The starting design, a 122-residue nanobody, sat against a helical face of its target, a DUF2783 domain-containing protein.

Target sequence: MPRATRNLRKTLDAVAENNETAAFDLMRAVEKLSDEVLRQRLLNTIHRLNQDAHELREARDAVERVSVKLA

Starting design: EVQLLESGGGEVQPGGSLRLSCAASGFTIGDYWMSWYRQAPGKQREWVSTISQSGTTIYAESVKGRFTISRDNAKNTLYLQMSSLRAEDTAVYYCAKESLEVGPEPTFYISWGQGTLVTVKP

Backbone model:
């Protein structure tokens, strides 16, 4: 696997993990909020961050498949 | 019905180690964020650690480097390996299932176990 492709997969992994960690931090904040409108907005943001992490991991797997083909 | 049953608590000397277990039933633990919380006498319950459904682990700063969260999906069991224990780690430890339900009105709720007591002797 070329070095550039390996680095791309590592970046996708790192950003996916960062999204999960951000979602987690927001969830801890939501537990303390009483503002209903802000709570719902943050819950939707958390969902989007988790969806993005999943999509980033799908892209990582797609890059791996292309790398096998090119090798 | 969701059930979470903690075990492995007990008395330990400072610097000692314990492994907590949480046997889950009524759901598959790998599909959810699973957490450990703790509550010391007279204090609010505080978050300790979480493992995401993808296996990403996250720790409170007070336990980072000393505690390790893990799971065994085949046994549907969550674990907390605690080491370098200190007096301030004395608490009832709770297993938690964290549920985020999406939709037009998203909801978040936590399902709790009954807790297991960890006492670190002075």
């Amino acid at each position: 696997m070329p070095r550039a492709t390996r680095n791309l997969r590592k970046t996708l992994d790192a950003v996916a993990e960062n999204n999960e960690t951000a979602a987690f931090d927001l969830m801890r904040a939501v537990e303390k909020l009483s503002d209903e409108v802000l709570r719902q907005r943050l819950l939707n943001t958390i969902h989007r961050l988790n969806q993005d992490a999943h999509e980033l991991r799908e892209a990582r797997d797609a890059v791996e498949r292309v790398s096998v083909k090119l090798a | 019905e969701v059930q979470l049953l903690e075990s492995g608590g007990g008395e330990v000397q400072p610097g000692g180690s314990l492994r907590l277990s949480c046997a889950a039933s009524g759901f598959t633990i790998g599909d959810y964020w699973m957490s450990w919380y703790r509550q010391a006498p007279g204090k609010q319950r505080e978050w300790v650690s979480t493992i995401s459904q993808s296996g990403t682990t996250i720790y409170a700063e007070s336990v980072k480097g000393r505690f390790t969260i893990s799971r065994d999906n085949a046994k549907n069991t969550l674990y907390l390996q605690m080491s370098s224990l200190r007096a301030e780690d004395t608490a009832v430890y709770y297993c938690a299932k964290e549920s985020l339900e999406v939709g037009p009105e998203p909801t978040f709720y936590i399902s709790w176990g009954q807790g297991t007591l960890v006492t670190v002797k002075p």

Numbering runs sequentially along each chain, not by an antibody scheme. The binder's W33, W47, T50 and I58 gathered around target F24, while S52, S54 and T56 in CDR2 hydrogen-bonded to target E20. CDR3 lay across target M27, L43 and H47. All structures and binding effects here are computed predictions, not experimental findings. Each candidate was compared with the template, the best design up to that point.

## Candidate 1: position 33

Given W to Y at position 33, in CDR1, predicted binding rose sharply. Tryptophan had rested on target A23 and F24. Tyrosine kept F24, reached E20 and M27, and hydrogen-bonded to target N50, suggesting that a smaller ring with a polar tip suited this partly polar site. The gain came despite lost polar links to target R28 and E31, and Y33 entered the template.

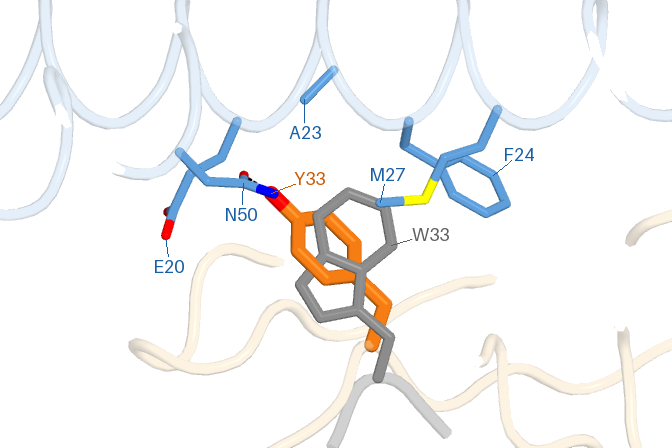
W to Y at position 33, with the old side chain gray, the new one orange, and target E20, A23, F24, M27 and N50 blue. Only one of the repeated predictions is pictured each time, with dashes for its possible hydrogen bonds; some don't hold up in repeat predictions, and the text doesn't count them.

## Candidate 2: position 110

With I to M at position 110, in CDR3, the binder was predicted to bind worse. Either residue only grazed target E31, so local contacts explained little, although CDR2 lost some packing against target E20 and T21.

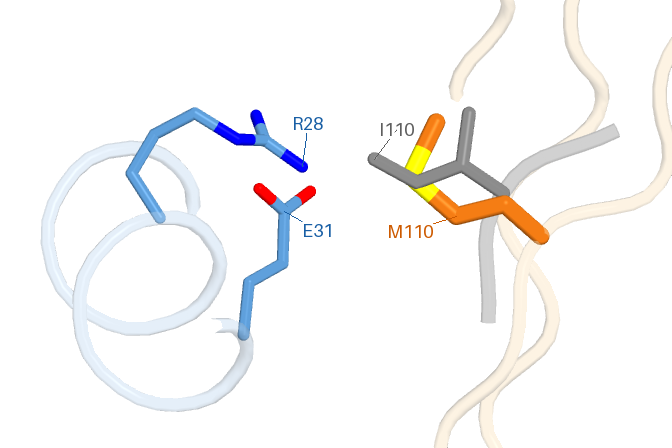
I to M at position 110, beside target R28 and E31.

## Candidate 3: position 56

In this binder, T to S at position 56 greatly reduced modelled binding. The CDR2 threonine had lain against target E17 and E20 and hydrogen-bonded to E20 and R57. Serine lacks only its methyl group, yet no reliable bound arrangement emerged.

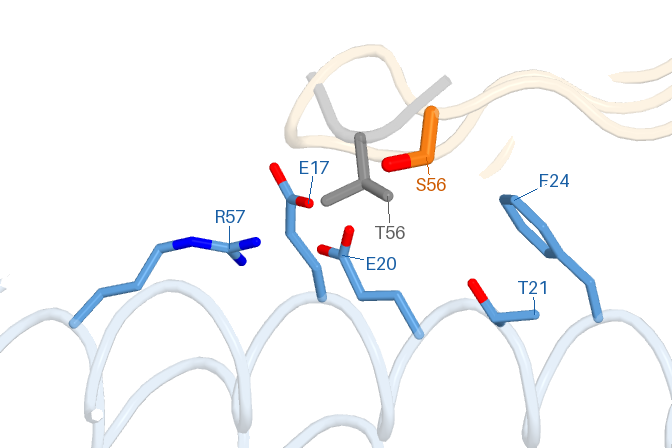
T to S at position 56, near target E17, E20 and R57.

## Candidate 4: position 106

P to V at position 106, in CDR3, came out ahead of the template in the prediction. Proline had touched target L43. Valine kept that contact, added H47 and made a backbone hydrogen bond to target Q40, while binder F108 gained packing on target E31 and L43. Removing proline's ring frees the backbone and restores its NH, which may have let the loop settle. V106 was carried forward.

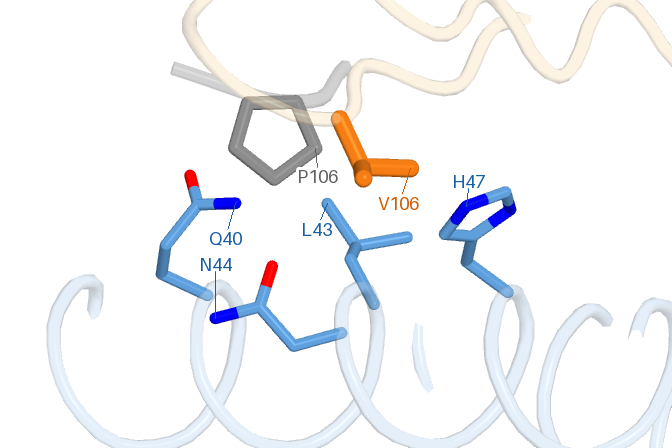
P to V at position 106, with target Q40, L43, N44 and H47.

## Candidate 5: position 56

On the new template, T to S at position 56 gave a variant expected to associate far less readily. Serine retained the hydrogen bonds to target E20 and R57 but lost contact with E17. Threonine's methyl therefore seemed to matter, through packing or by steadying the hydroxyl.

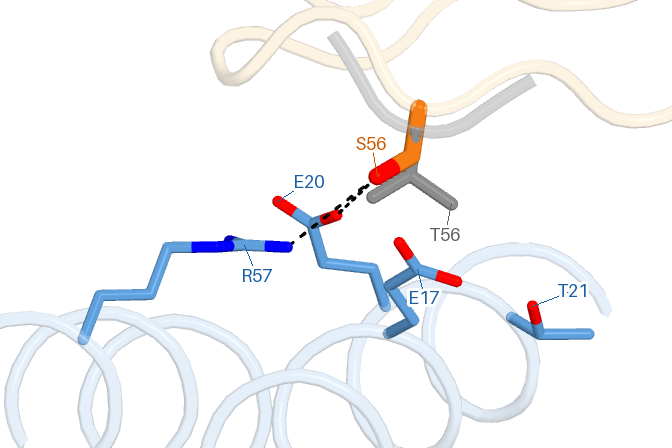
T to S at position 56, among target E17, E20, T21 and R57.

## Candidate 6: position 108

After F to N at position 108, in CDR3, computed binding dropped steeply. Phenylalanine had spanned target M27, E31 and L43, its backbone hydrogen-bonded to R39. The variant could not be placed with confidence; a small polar amide probably could not cover this largely nonpolar patch.

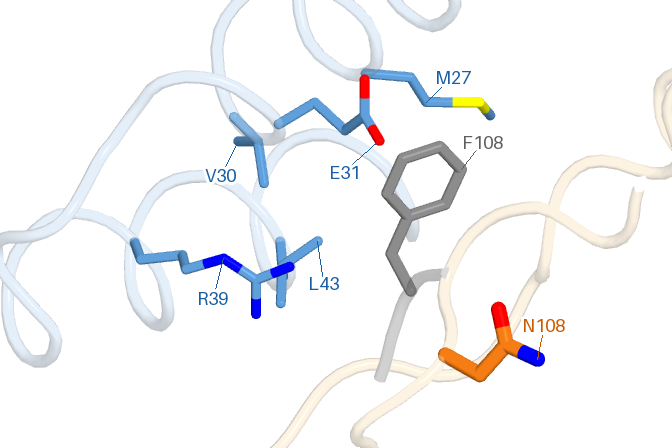
F to N at position 108, laid onto the template's pose, with target M27, E31, R39 and L43.

## Candidate 7: position 33

With Y to W at position 33, the binder was expected to bind far worse. Tryptophan touched target A23, F24 and M27 but gave up the E20 contact and the hydrogen bond to N50. Aromatic bulk apparently could not replace the hydroxyl.

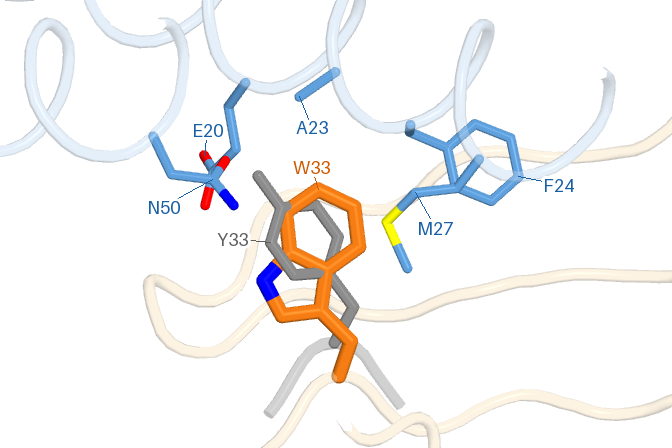
Y to W at position 33, with target A23, F24, M27 and N50.

## Candidate 8: position 98

E to W at position 98, in CDR3, left predicted binding about the same. Glutamate had touched only target F24, whereas tryptophan also reached M27, R28 and E31. However, binder V106 and F108 lost their backbone hydrogen bonds to the target, perhaps cancelling the added packing. The template kept E98.

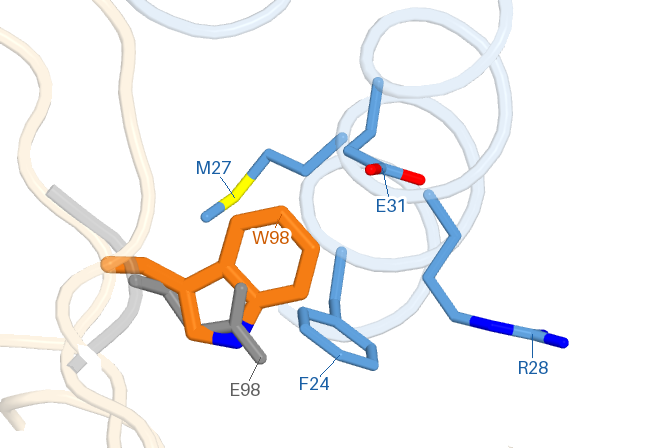
E to W at position 98, facing target F24, M27, R28 and E31.

## Candidate 9: position 54

S to D at position 54, in CDR2, fell far behind the template in predicted binding. Serine had hydrogen-bonded to target E20 and R57. Aspartate yielded no dependable pose, possibly because repulsion from E20 outweighed any attraction to R57.

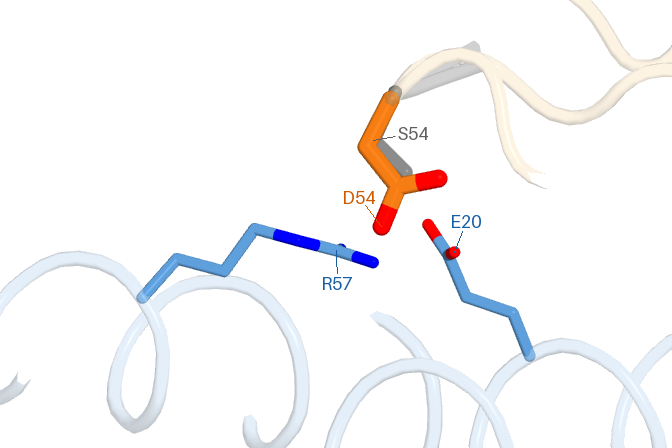
S to D at position 54, laid onto the template's pose, with target E20 and R57.

## Candidate 10: position 108

The variant with F to L at position 108 was modelled as associating far less readily. Leucine kept target M27 but lost E31, L43 and the backbone bond to R39. Together with the asparagine result, this suggested that the site needed the ring's breadth as well as nonpolar character.

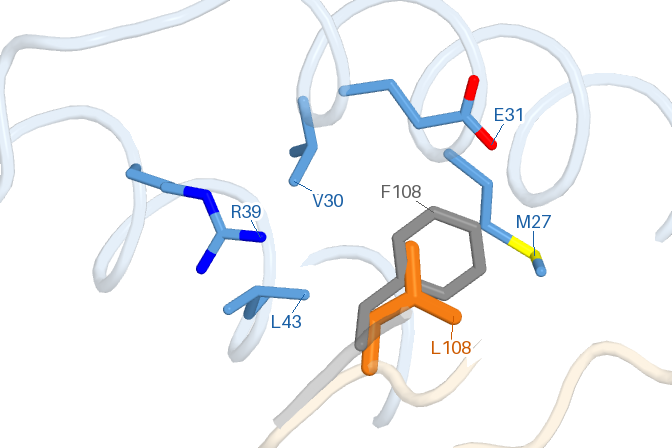
F to L at position 108, with target M27, V30, E31, R39 and L43.

## Candidate 11: position 54

Given S to G at position 54, predicted binding rose. Glycine gave up serine's contacts with target R57 but bonded to E20 through its backbone, and binder T56 regained packing on E20. Glycine's conformational freedom may have eased the loop around this glutamate. G54 joined the template.

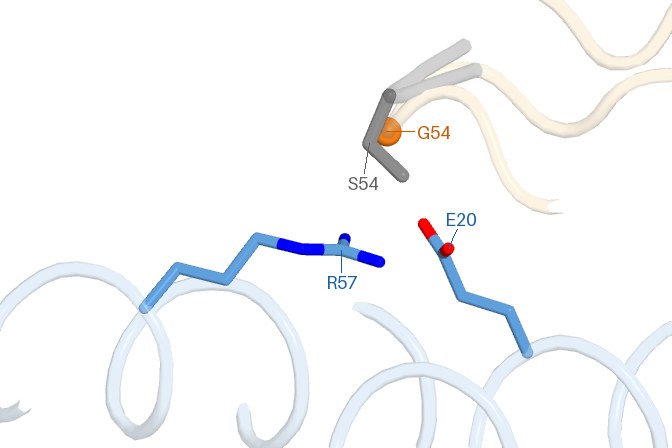
S to G at position 54, beside target E20 and R57.

## Candidate 12: position 52

With S to N at position 52, in CDR2, the binder was computed to bind far worse. Asparagine still hydrogen-bonded to target E20 but no longer packed against it, and binder Y33, G54 and T56 each lost a contact with that glutamate. The longer side chain probably displaced its neighbours.

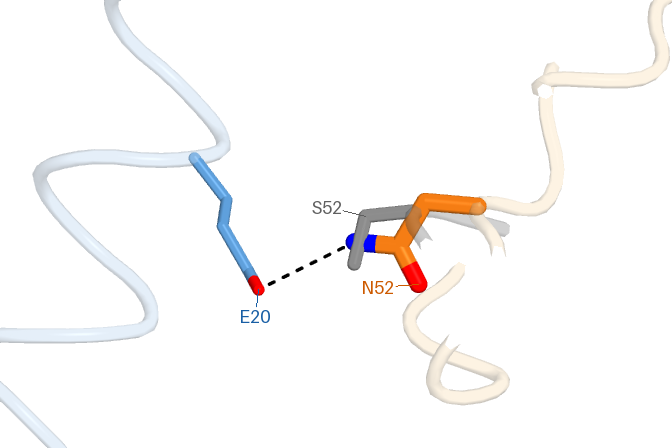
S to N at position 52, beside target E20.

## Candidate 13: position 54

G to Y at position 54 reduced modelled binding. Tyrosine leaned on target E20 and R57 and hydrogen-bonded to target H54, but the backbone bond to E20 disappeared. The new contacts apparently did not repay the loss of glycine's fit.

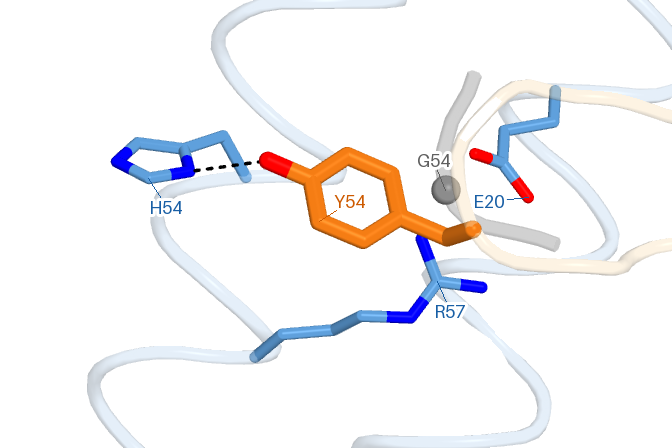
G to Y at position 54, with target E20, H54 and R57.

## Candidate 14: position 105

E to P at position 105, in CDR3, came out about level with the template in the prediction. Both residues merely brushed target Q40, consistent with a peripheral position. The change was not kept.

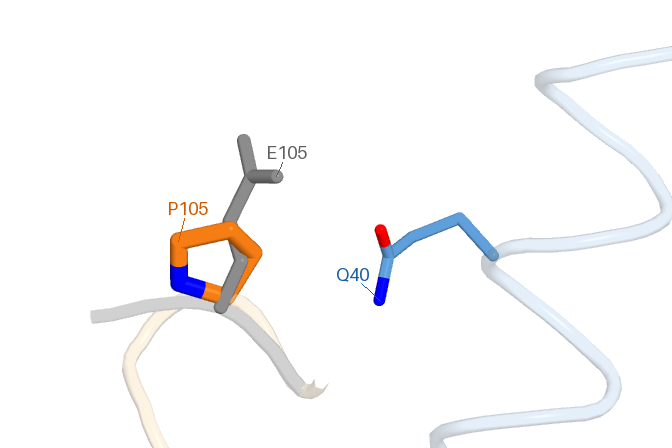
E to P at position 105, near target Q40.

## Candidate 15: position 52

S to K at position 52 produced a variant predicted to associate far less readily. Serine had nestled against target E20 and hydrogen-bonded to it, whereas lysine left the binder's placement uncertain. Despite its complementary charge, it was probably too large, as asparagine appeared to be.

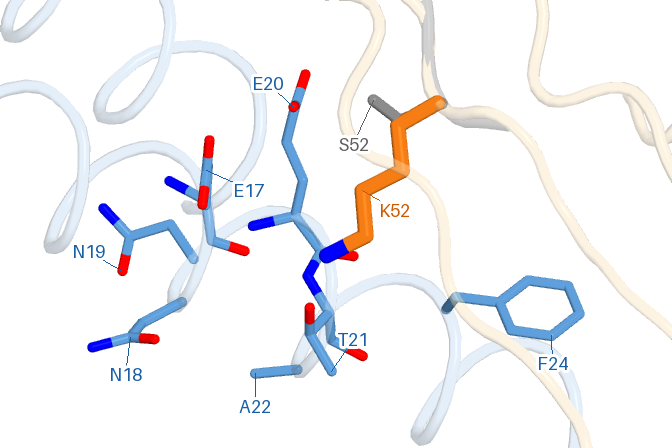
S to K at position 52, laid onto the template's pose, with target E17, E20, T21 and F24.

## Candidate 16: position 50

Following T to I at position 50, in CDR2, computed binding dropped. Both residues touched target F24, but with isoleucine, binder Y33 and E98 lost contact with that ring. The extra bulk may have disturbed their shared packing.

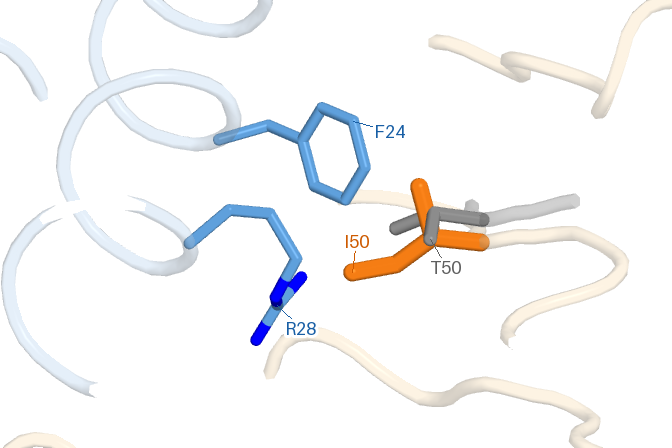
T to I at position 50, with target F24 and R28.

## Candidate 17: position 33

With Y to W at position 33, now alongside G54, the binder was again predicted to bind far worse. Tryptophan touched target E20, A23, F24 and N50, but lost M27 and the hydrogen bond to N50. That bond was missing in every tryptophan version, making it a likely source of tyrosine's advantage.

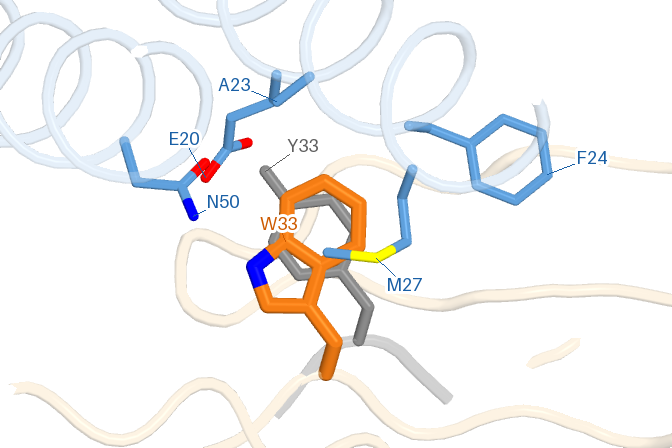
Y to W at position 33, among target E20, A23, F24, M27 and N50.

## The final design and the target's preferences

Candidate 11 ranked best overall, combining Y33, G54 and V106. Its predicted binding was far better than that of the starting design, and its interface was modelled with confidence.

Final design: EVQLLESGGGEVQPGGSLRLSCAASGFTIGDYYMSWYRQAPGKQREWVSTISQGGTTIYAESVKGRFTISRDNAKNTLYLQMSSLRAEDTAVYYCAKESLEVGPEVTFYISWGQGTLVTVKP

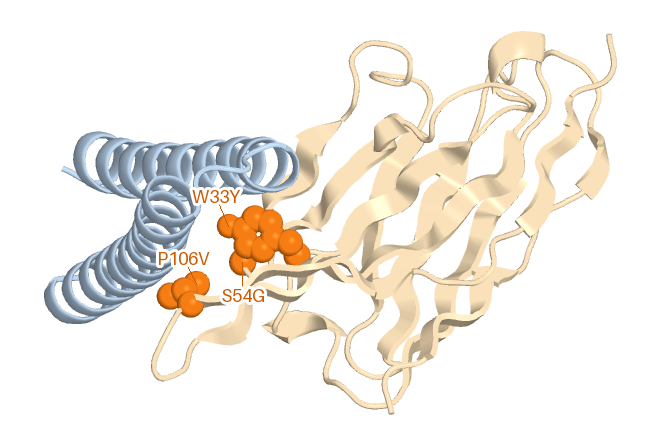
The final complex, target pale blue and binder pale orange, with side chains that differ from the start as orange spheres.

The predictions favored a close polar fit around target E20, supplied by a small serine at binder position 52, glycine at 54 and threonine, with both hydroxyl and methyl, at 56. Near target F24, they favored tyrosine at binder position 33, able to pack while bonding to target N50, and threonine over isoleucine at binder position 50. Across target M27, L43 and H47, they favored a broad phenylalanine ring at 108 and valine over proline at 106, each also making a backbone hydrogen bond.

They argued against larger side chains at binder position 52, an acid or bulky ring at 54, serine at 56, tryptophan at 33, smaller residues at 108 and methionine at 110. Added bulk at 54 or 98 brought new contacts but no predicted gain, and in both cases cost existing backbone hydrogen bonds.